User: The target is a Polymerase beta nucleotidyltransferase domain-containing protein from Chloroflexota, and the chain shown may be one domain of it. The binder is a nanobody. Both are numbered sequentially along the chain shown.
Target sequence: MQRMSQSSFEQELGHTLEGVRRYHPLRVILFGSFARGDYHAASDVDLVIIKDTDRPFVERIGDVPALCNYAIPLEPLVYTPQEIEQMILRNNPFIEQVLREGKVIYES
Starting binder sequence: EVQLVESGGGQVETGGSLRLSCQASGSLSRLFKVAWFRQRPGKEREFVATIFIFSGSTTYGSSVKGRFTISRDNAKSTVYLQMNSLKPEDTAVYYCYAKGVGGESWGQGTQVTVSS

Here is the predicted structure of the unmutated complex.
Amino acid sequence: MQRMSQSSFEQELGHTLEGVRRYHPLRVILFGSFARGDYHAASDVDLVIIKDTDRPFVERIGDVPALCNYAIPLEPLVYTPQEIEQMILRNNPFIEQVLREGKVIYES
Amino acid sequence: EVQLVESGGGQVETGGSLRLSCQASGSLSRLFKVAWFRQRPGKEREFVATIFIFSGSTTYGSSVKGRFTISRDNAKSTVYLQMNSLKPEDTAVYYCYAKGVGGESWGQGTQVTVSS
Repeated sequence: MQRMSQSSFEQELGHTLEGVRRYHPLRVILFGSFARGDYHAASDVDLVIIKDTDRPFVERIGDVPALCNYAIPLEPLVYTPQEIEQMILRNNPFIEQVLREGKVIYES
Repeated sequence: EVQLVESGGGQVETGGSLRLSCQASGSLSRLFKVAWFRQRPGKEREFVATIFIFSGSTTYGSSVKGRFTISRDNAKSTVYLQMNSLKPEDTAVYYCYAKGVGGESWGQGTQVTVSS
């Protein structure tokens, strides 16, 4: 497998962060292959966004892309802080992976 | 990586009270939960109390419920354990624990000794 260029990754992340700043989340966490450094050309950028919001979970996926000036190939998962707490309480394996591997790339 | 420093341990008579403090190196808002655990001599570390930072929701171990109260002061980046009606079986090293992005953190512990 070939590794994706670091500059290509940084450019895509930069476009996403433009939308993120307009969204004003509490925190954004990078996880998965990009956080571990073992990504390749077909790897997805894995982001979790923590945001105080009343919107239903499934409707949130488009909120950040809609604020970007460019079409971005990312569909970040958006959780409220309370949802994260409930996942931690229940030992949810996805959130445990995110917390173990994750890196905070944005904080309000 | 958050660093945790406990204080407030010491010696107290049965029926007495102590308040333990756990000061975090950064804002508590960066954490998801803070908890107290204790280790009695010759025993495994056991859960005492948890506070979830965003909601403020708390839970307690059955042996301390009604006697101990966990709370926080966000301005001081500190979590407290108020221990009332202390008994000799509460004698232990008390550890602060926090969970956030990047893993878990433990304090070095503070000794609580309850004399008869």
What does the binding site look like?

Reply: It mixes greasy and charged residues. Helices supply Pro81, Gln82, Ile84, Glu85, Ile88, Leu89, Glu96, Leu99 and Arg100; strands supply Arg27, Ile50, Val104 and Glu107. All three of the nanobody's binding loops (CDRs) reach it. The structures and binding effects discussed here are computed predictions, not measurements.

User: The first round is F52L/V101Y. In the starting binder, Phe52 in CDR2 packs against target Glu85, Ile88 and Leu89, and Val101 in CDR3 against target Ile29, Gly102, Lys103 and Val104. Rate F52L/V101Y: helps, hurts, or neutral?

Reply: Hurts, by a wide predicted margin, so the starting binder remains the incumbent. The model finds no trustworthy placement, leaving no new contacts to read. Tyrosine's extra bulk at 101 may be a problem, but the two substitutions can't be separated.

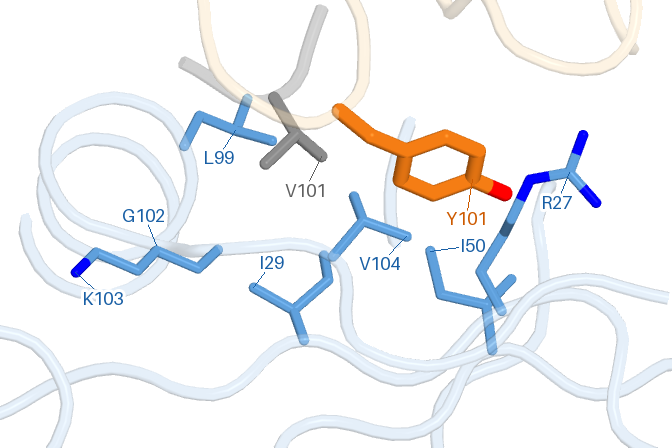
V101Y, with the old side chain in gray, the new one in orange and target residues, including Ile29 and Val104, in blue. These views use one predicted model apiece and draw its polar contacts as dashes; some don't hold up in repeat predictions, and the text doesn't count them.

User: Next is S29Y/F52M. Ser29 in CDR1 makes a backbone hydrogen bond to target Arg27, and Phe52 packs as before. Would S29Y/F52M hurt how this binder sticks to the target?

Reply: No, it's predicted to help, and clearly; this pair becomes the incumbent. Tyr29 keeps the backbone bond to Arg27. Met52 still packs on Glu85 and Leu89, though not Ile88. Nearby, binder Ile53 gains a backbone bond to Glu85, while Phe54 loses Gln82. Methionine is greasy and flexible, which probably suits this spot, but the gain belongs to the pair.

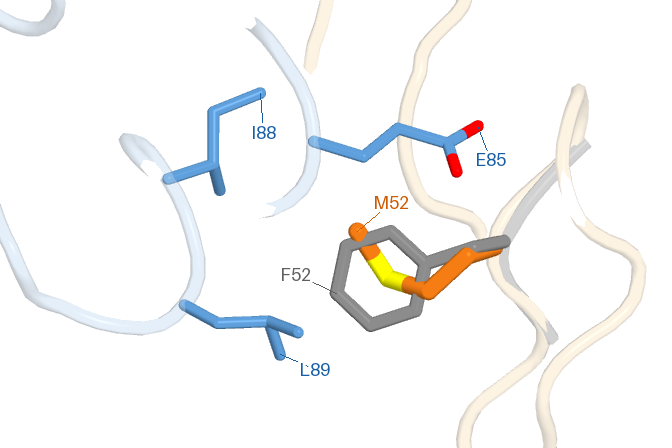
F52M beside target Glu85, Ile88 and Leu89.

User: Now R30S/F54L. Arg30 in CDR1 forms a salt bridge with target Glu107. Phe54 in CDR2 packs on target Pro81 and Glu85 and makes a backbone hydrogen bond to Glu85. How would you describe the impact of R30S/F54L on binding?

Reply: Negative, most likely: predicted binding is worse, and the incumbent stays. Ser30 makes only faint contact with Arg27 and Val104. Leu54 keeps its backbone bond and packs on Ile50 and Pro81. Phe32 gains Ile29, but Ile53 loses its bond to Glu85, Val101 its packing on Lys103, and Gly103 its backbone bond to Leu99. Uncharged serine can't replace the salt bridge, a likely cost, though F54L may contribute.

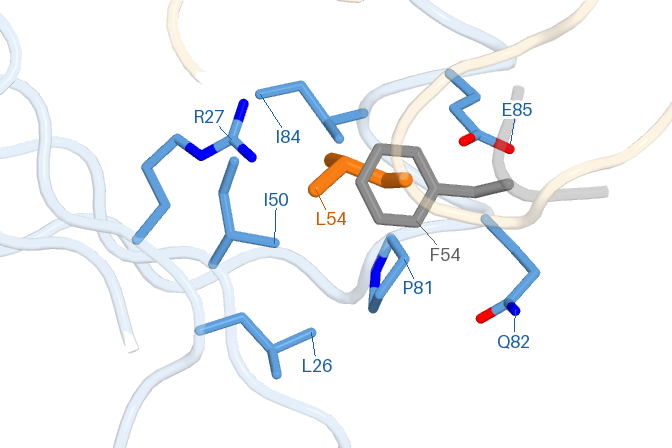
F54L beside target Ile50, Pro81 and Glu85.

User: F54H comes alone, replacing the same Phe54 that touches Pro81 and Glu85. Rate F54H: helps, hurts, or neutral?

Reply: Hurts, and the predicted drop is large. The incumbent is unchanged. No reliable pose emerges, so His54's contacts are unknown. Histidine is aromatic too but more polar, which probably suits Pro81 less well.

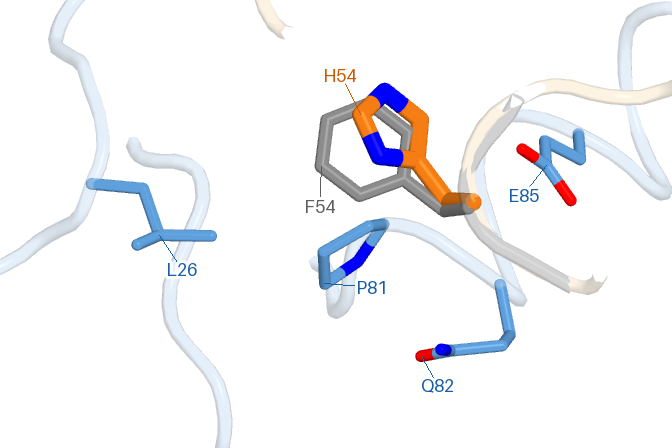
F54H laid onto the earlier design's pose, near target Pro81, Gln82 and Glu85.

User: The next round is F32N/G102E. Phe32 in CDR1 packs on target Ile50, Ile84, Glu85, Ile88 and Leu99. The binder's Gly102, in CDR3, shares a backbone-to-backbone hydrogen bond with target Leu99. Would F32N/G102E hurt how this binder sticks to the target?

Reply: Yes, it's predicted to hurt badly, and the incumbent holds. The binder can't be placed with confidence. Polar asparagine is a poor match for a greasy pocket, which likely matters, but G102E changes at the same time, so the blame stays shared.

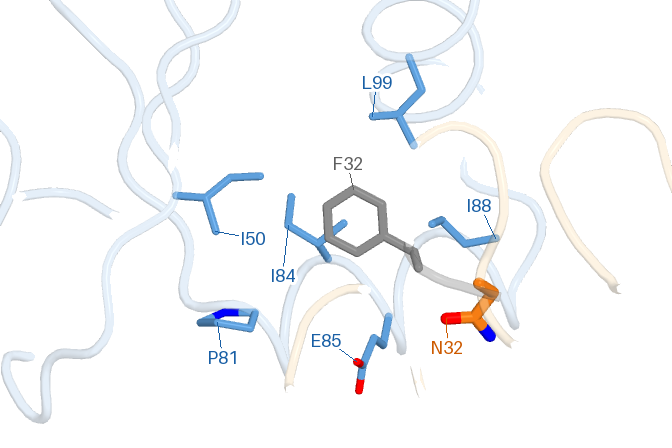
F32N among target Ile50, Ile84, Ile88 and Leu99.

User: M52N replaces the incumbent's Met52, which packs on target Glu85 and Leu89. How would you describe the impact of M52N on binding?

Reply: Negative, most likely, and strongly so. Met52 stays in the incumbent. The modelled complex is too uncertain to show what Asn52 touches. Asparagine is shorter and polar, so it probably gives up the greasy contact with Leu89.

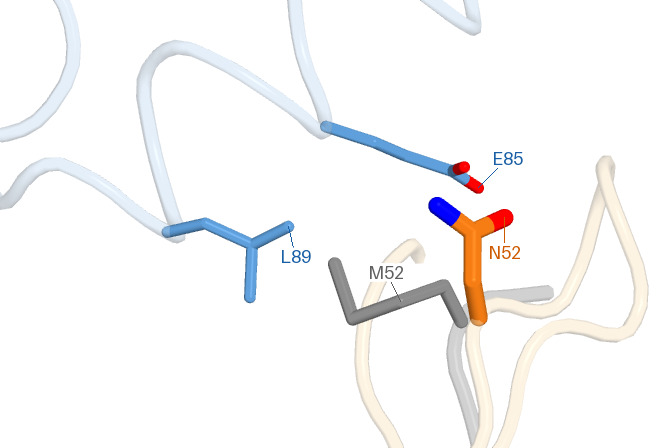
M52N laid onto the earlier design's pose, beside target Glu85 and Leu89.

User: Consider S55R/V101I. Ser55 in CDR2 bonds to target Glu85 through both its backbone and its side chain; Val101 packs on target Ile29, Gly102, Lys103 and Val104. Rate S55R/V101I: helps, hurts, or neutral?

Reply: Hurts, with a large predicted loss, so the incumbent carries on. Again there is no dependable pose. Arginine's opposite charge to Glu85 evidently isn't enough to rescue the pair; its size may be the trouble, but V101I could also be responsible.

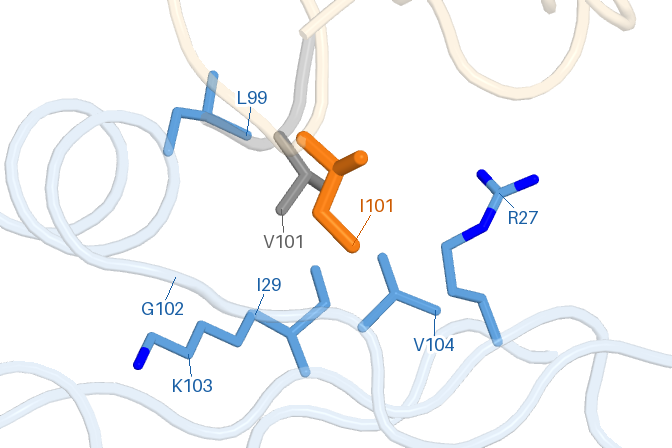
V101I laid onto the earlier design's pose, near target Ile29, Lys103 and Val104.

User: Y29M/S55G touches two positions already discussed: Tyr29, with its backbone bond to target Arg27, and Ser55, with its two bonds to Glu85. Would Y29M/S55G hurt how this binder sticks to the target?

Reply: Yes, it's predicted to hurt, though less drastically than the round before. The incumbent stays. Met29 keeps the backbone bond to Arg27, and Gly55 keeps its own to Glu85. The side-chain bond from position 55 disappears because glycine has no side chain to make it. That probably costs something, but Y29M may too.

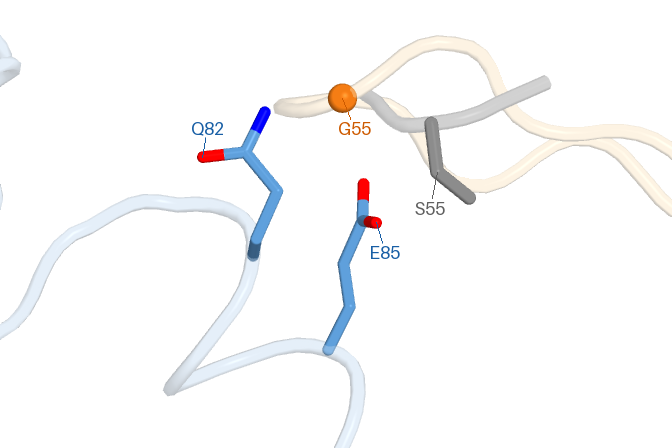
S55G beside target Gln82 and Glu85.

User: K99D/V101I is next. The binder's Lys99, in CDR3, forms a salt bridge with target Glu96 and packs on target Leu99; Val101 has the contacts already described. How would you describe the impact of K99D/V101I on binding?

Reply: Negative, most likely, and severe, leaving the incumbent in place. No confident arrangement remains to inspect. Aspartate puts a negative charge where lysine faced negative Glu96, a probable source of repulsion, but this pair alone can't exclude V101I.

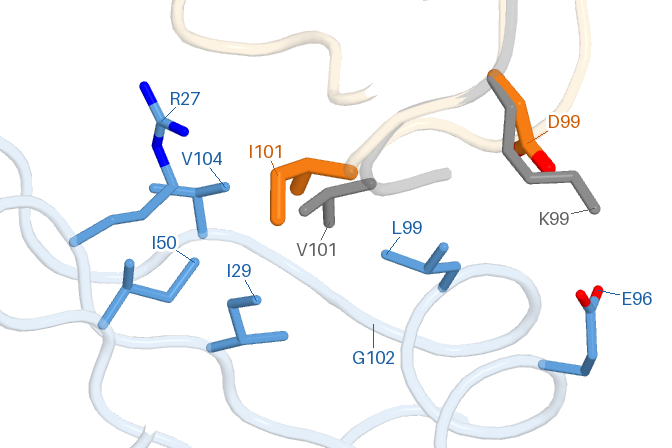
K99D and V101I laid onto the earlier design's pose, near target Ile29, Glu96 and Leu99.

User: G102Y/G103I changes two neighboring CDR3 glycines in the binder, each with a backbone-to-backbone hydrogen bond to target Leu99. Rate G102Y/G103I: helps, hurts, or neutral?

Reply: Hurts, heavily, according to the prediction. Both glycines stay in the incumbent. The pose is unreliable, so the fate of those bonds is unknown. Two bulky side chains may crowd a close backbone contact, but the pair doesn't show which matters more.

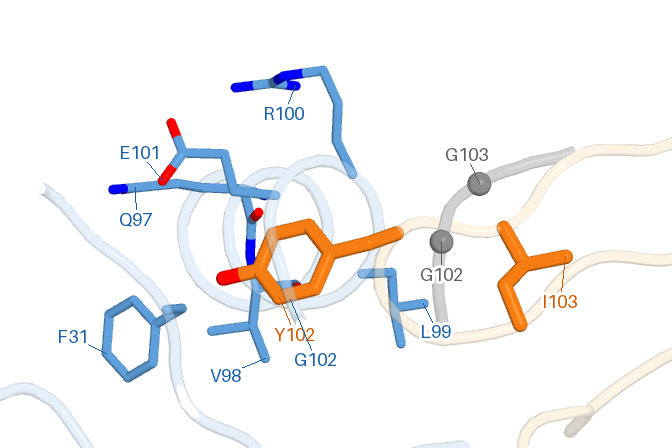
G102Y and G103I laid onto the earlier design's pose, near target Leu99 and Arg100.

User: K99D now appears alone, again replacing the lysine that pairs with Glu96 and packs on Leu99. Would K99D hurt how this binder sticks to the target?

Reply: Yes, it's predicted to hurt severely, and the incumbent keeps Lys99. The computed placement is not trustworthy, but the loss now belongs to this one substitution. Like charges at Asp99 and Glu96 are the likely reason.

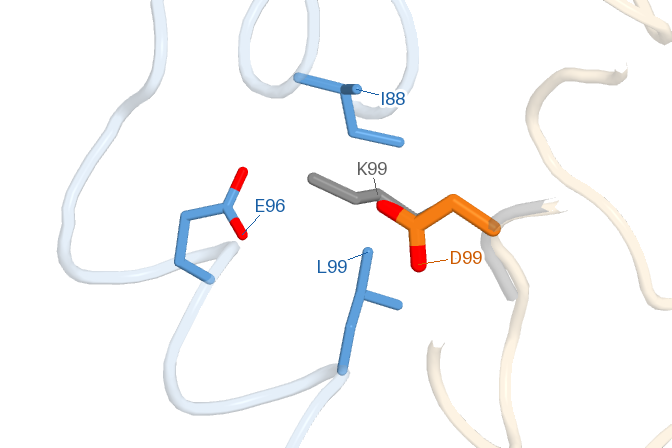
K99D laid onto the earlier design's pose, beside target Ile88, Glu96 and Leu99.

User: F32Y replaces Phe32, which packs on Ile50, Ile84, Glu85, Ile88 and Leu99, with another aromatic residue. How would you describe the impact of F32Y on binding?

Reply: Negative, most likely, and by a wide margin. Phe32 remains in the incumbent. There is no clear pose from which to read Tyr32's contacts. Tyrosine adds a polar hydroxyl, probably unwelcome among so many greasy neighbors.

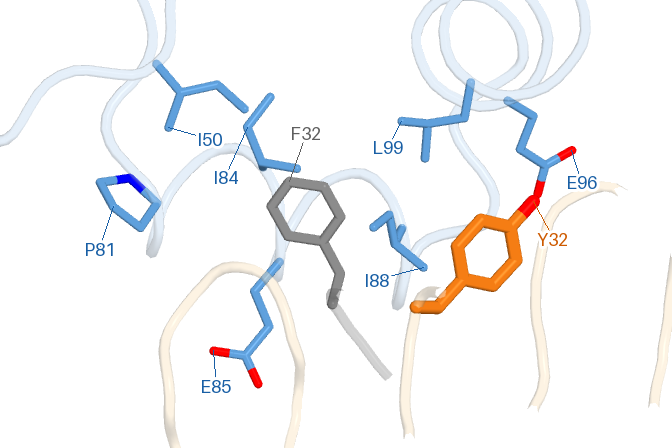
F32Y among target Ile50, Ile84, Ile88 and Leu99.

User: K99R/V101F keeps a positive charge at 99 and enlarges the side chain at 101. Lys99 touches Glu96 and Leu99; Val101 touches Ile29, Gly102, Lys103 and Val104. Rate K99R/V101F: helps, hurts, or neutral?

Reply: Hurts, again with a large predicted loss, and the incumbent survives. The model offers no firm pose. Because arginine preserves the charge, charge alone doesn't explain this. Phenylalanine's bulk at 101 is one possible cause, but K99R isn't cleared.

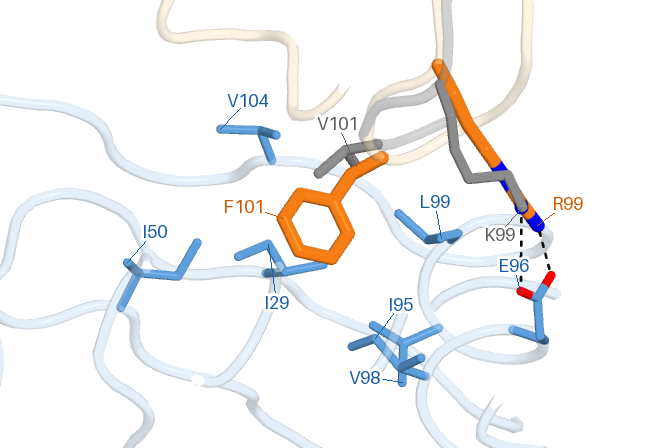
K99R and V101F near target Ile29, Glu96 and Leu99.

User: G102Y comes alone, at the glycine with the backbone bond to target Leu99. Would G102Y hurt how this binder sticks to the target?

Reply: Yes, it's predicted to hurt a great deal, so Gly102 stays in the incumbent. The binder's position is left unresolved, but this time the loss has a single source. A large side chain where glycine has none probably doesn't fit.

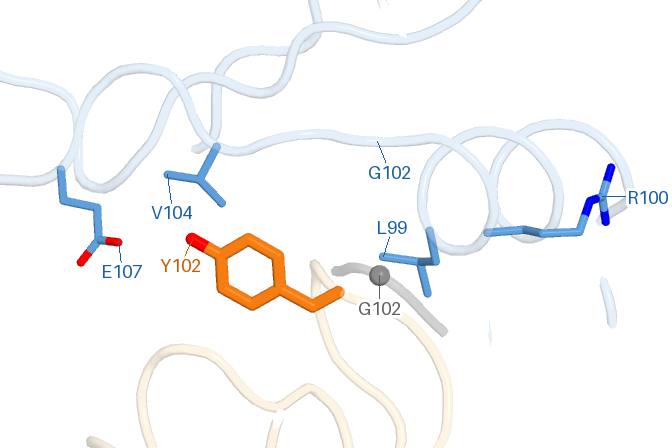
G102Y laid onto the earlier design's pose, near target Leu99, Arg100 and Val104.

User: Y29Q/F54V is next. Tyr29 has its backbone bond to Arg27; Phe54 packs on Pro81 and Glu85 and has a backbone bond to Glu85. How would you describe the impact of Y29Q/F54V on binding?

Reply: Negative, most likely, and strongly, so the incumbent is retained. Gln29 actually gains: it keeps the backbone bond, adds a side-chain bond to Arg27, and packs on Arg27 and Glu107. Val54, however, touches only Pro81. Phe32 gains Ile29, but Ile53's bond to Glu85, Val101's packing on Lys103 and Gly103's bond to Leu99 vanish. Valine's smaller size may explain part of the loss, though the pair isn't separated.

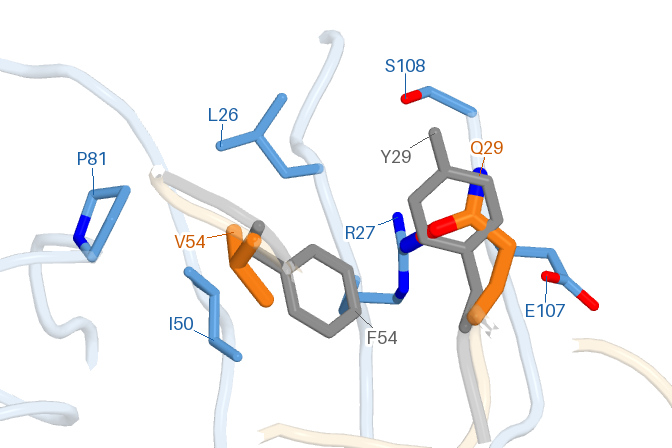
Y29Q and F54V, with the old binder laid onto the new pose, near target Arg27, Pro81 and Glu107.

User: K99F replaces the lysine that forms a salt bridge with Glu96 and packs on Leu99. Rate K99F: helps, hurts, or neutral?

Reply: Helps, and clearly, in the prediction; K99F joins the incumbent. Phe99 packs on target Ile88, Glu96, Leu99 and Arg100. Val101 gains Arg27 but loses Ile29 and Gly102, Phe32 loses Ile50, and Arg30 now sits near like-charged Arg27. The broad greasy contact probably outweighs the lost salt bridge.

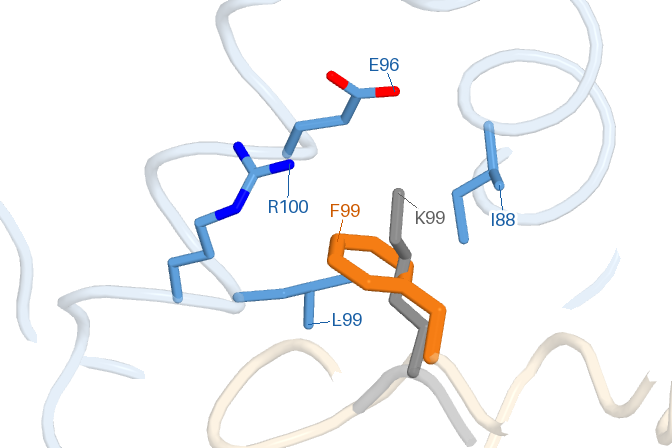
K99F beside target Ile88, Glu96, Leu99 and Arg100.

User: F32I/E104W follows. Phe32 now packs on target Pro81, Ile84, Glu85, Ile88 and Leu99, and the binder's Glu104, in CDR3, forms a salt bridge with target Arg100. Would F32I/E104W hurt how this binder sticks to the target?

Reply: Yes, it's predicted to hurt severely, and the incumbent stands. No usable pose results. Tryptophan has no charge to pair with Arg100, a likely loss, but isoleucine also replaces an aromatic ring, so the cause is shared.

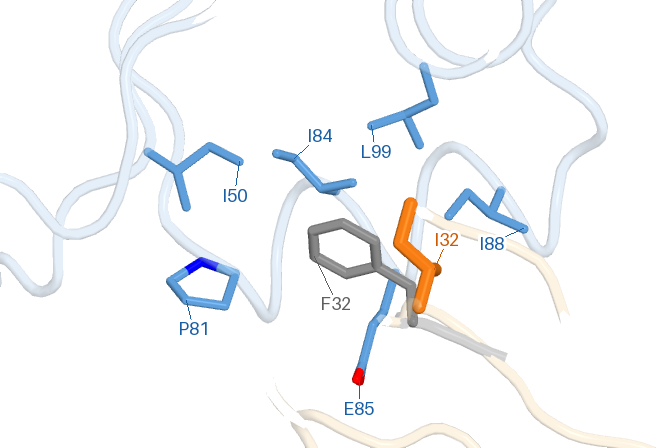
F32I laid onto the earlier design's pose, near target Pro81, Ile84, Ile88 and Leu99.

User: F54S removes the ring that packs on Pro81 and Glu85. How would you describe the impact of F54S on binding?

Reply: Negative, most likely, with a large predicted drop. The incumbent keeps Phe54. Serine's contacts can't be read with confidence, but it is small and polar, so it probably can't replace the ring's packing on Pro81.

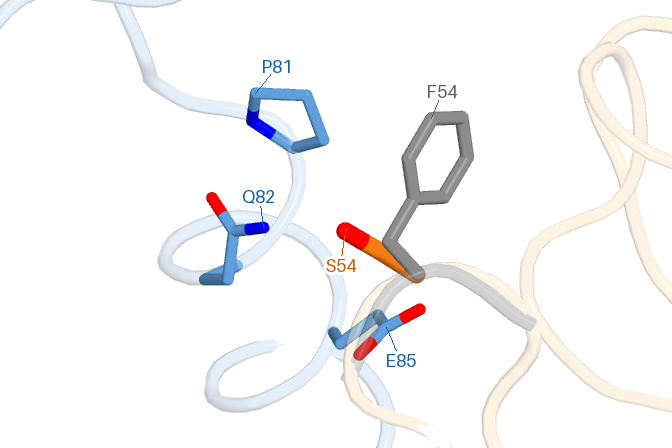
F54S laid onto the earlier design's pose, near target Pro81, Gln82 and Glu85.

User: G100M changes a CDR3 glycine that only grazes target Leu99. Rate G100M: helps, hurts, or neutral?

Reply: Hurts, to a moderate degree in the prediction, so the incumbent is kept. Met100 still only grazes Leu99. Around it, Phe32 regains Ile50 but loses Pro81 and Glu85, while Val101 regains Ile29 and Gly102 and Arg30 moves out of Arg27's reach. These mixed changes don't clearly explain the loss.

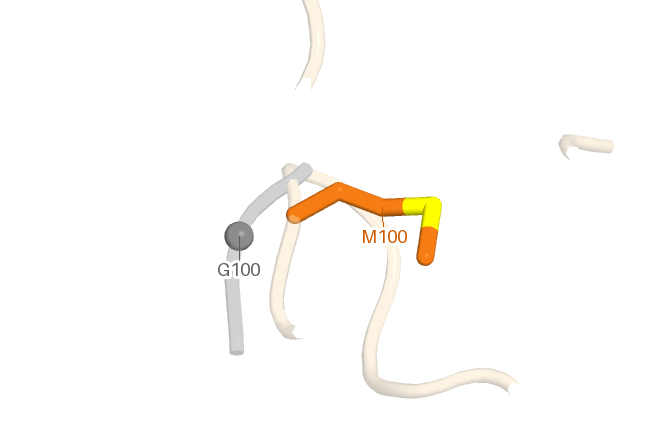
G100M, with no target residue close enough to be drawn.

User: Which design comes out best overall?

Reply: The incumbent from the K99F round, carrying S29Y, F52M and K99F. It is predicted to bind far better than the starting binder, although its modelled interface is only moderately confident.
Best design sequence: EVQLVESGGGQVETGGSLRLSCQASGSLYRLFKVAWFRQRPGKEREFVATIMIFSGSTTYGSSVKGRFTISRDNAKSTVYLQMNSLKPEDTAVYYCYAFGVGGESWGQGTQVTVSS

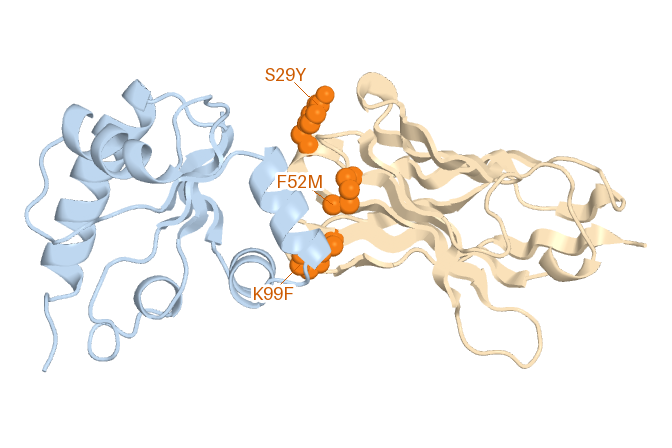
The whole complex, with the target in pale blue, the binder in pale orange and the side chains changed from the start as orange spheres.

User: So what does this target want from a binder?

Reply: The predictions favor a greasy core with well-placed polar contacts. Phe32 and Phe54 carry much of it. Tyrosine at 32, and histidine or serine at 54, each lose heavily alone, while the other replacements there lose in pairs. Position 52 wants a greasy side chain: methionine sits in the best design, and asparagine fails alone. Position 99 favors phenylalanine over lysine, and aspartate near Glu96 is best avoided.

Gly102 should stay small, since tyrosine there fails by itself, and Gly100 is also better left alone. Val101 is worth keeping, more tentatively: every larger replacement loses, but always alongside another substitution. The same doubt covers Arg30, which pairs with Glu107, Glu104, which pairs with Arg100, and Ser55, which bonds to Glu85. At 29, the backbone bond to Arg27 survives every side chain tried, so tyrosine's own contribution remains unproven.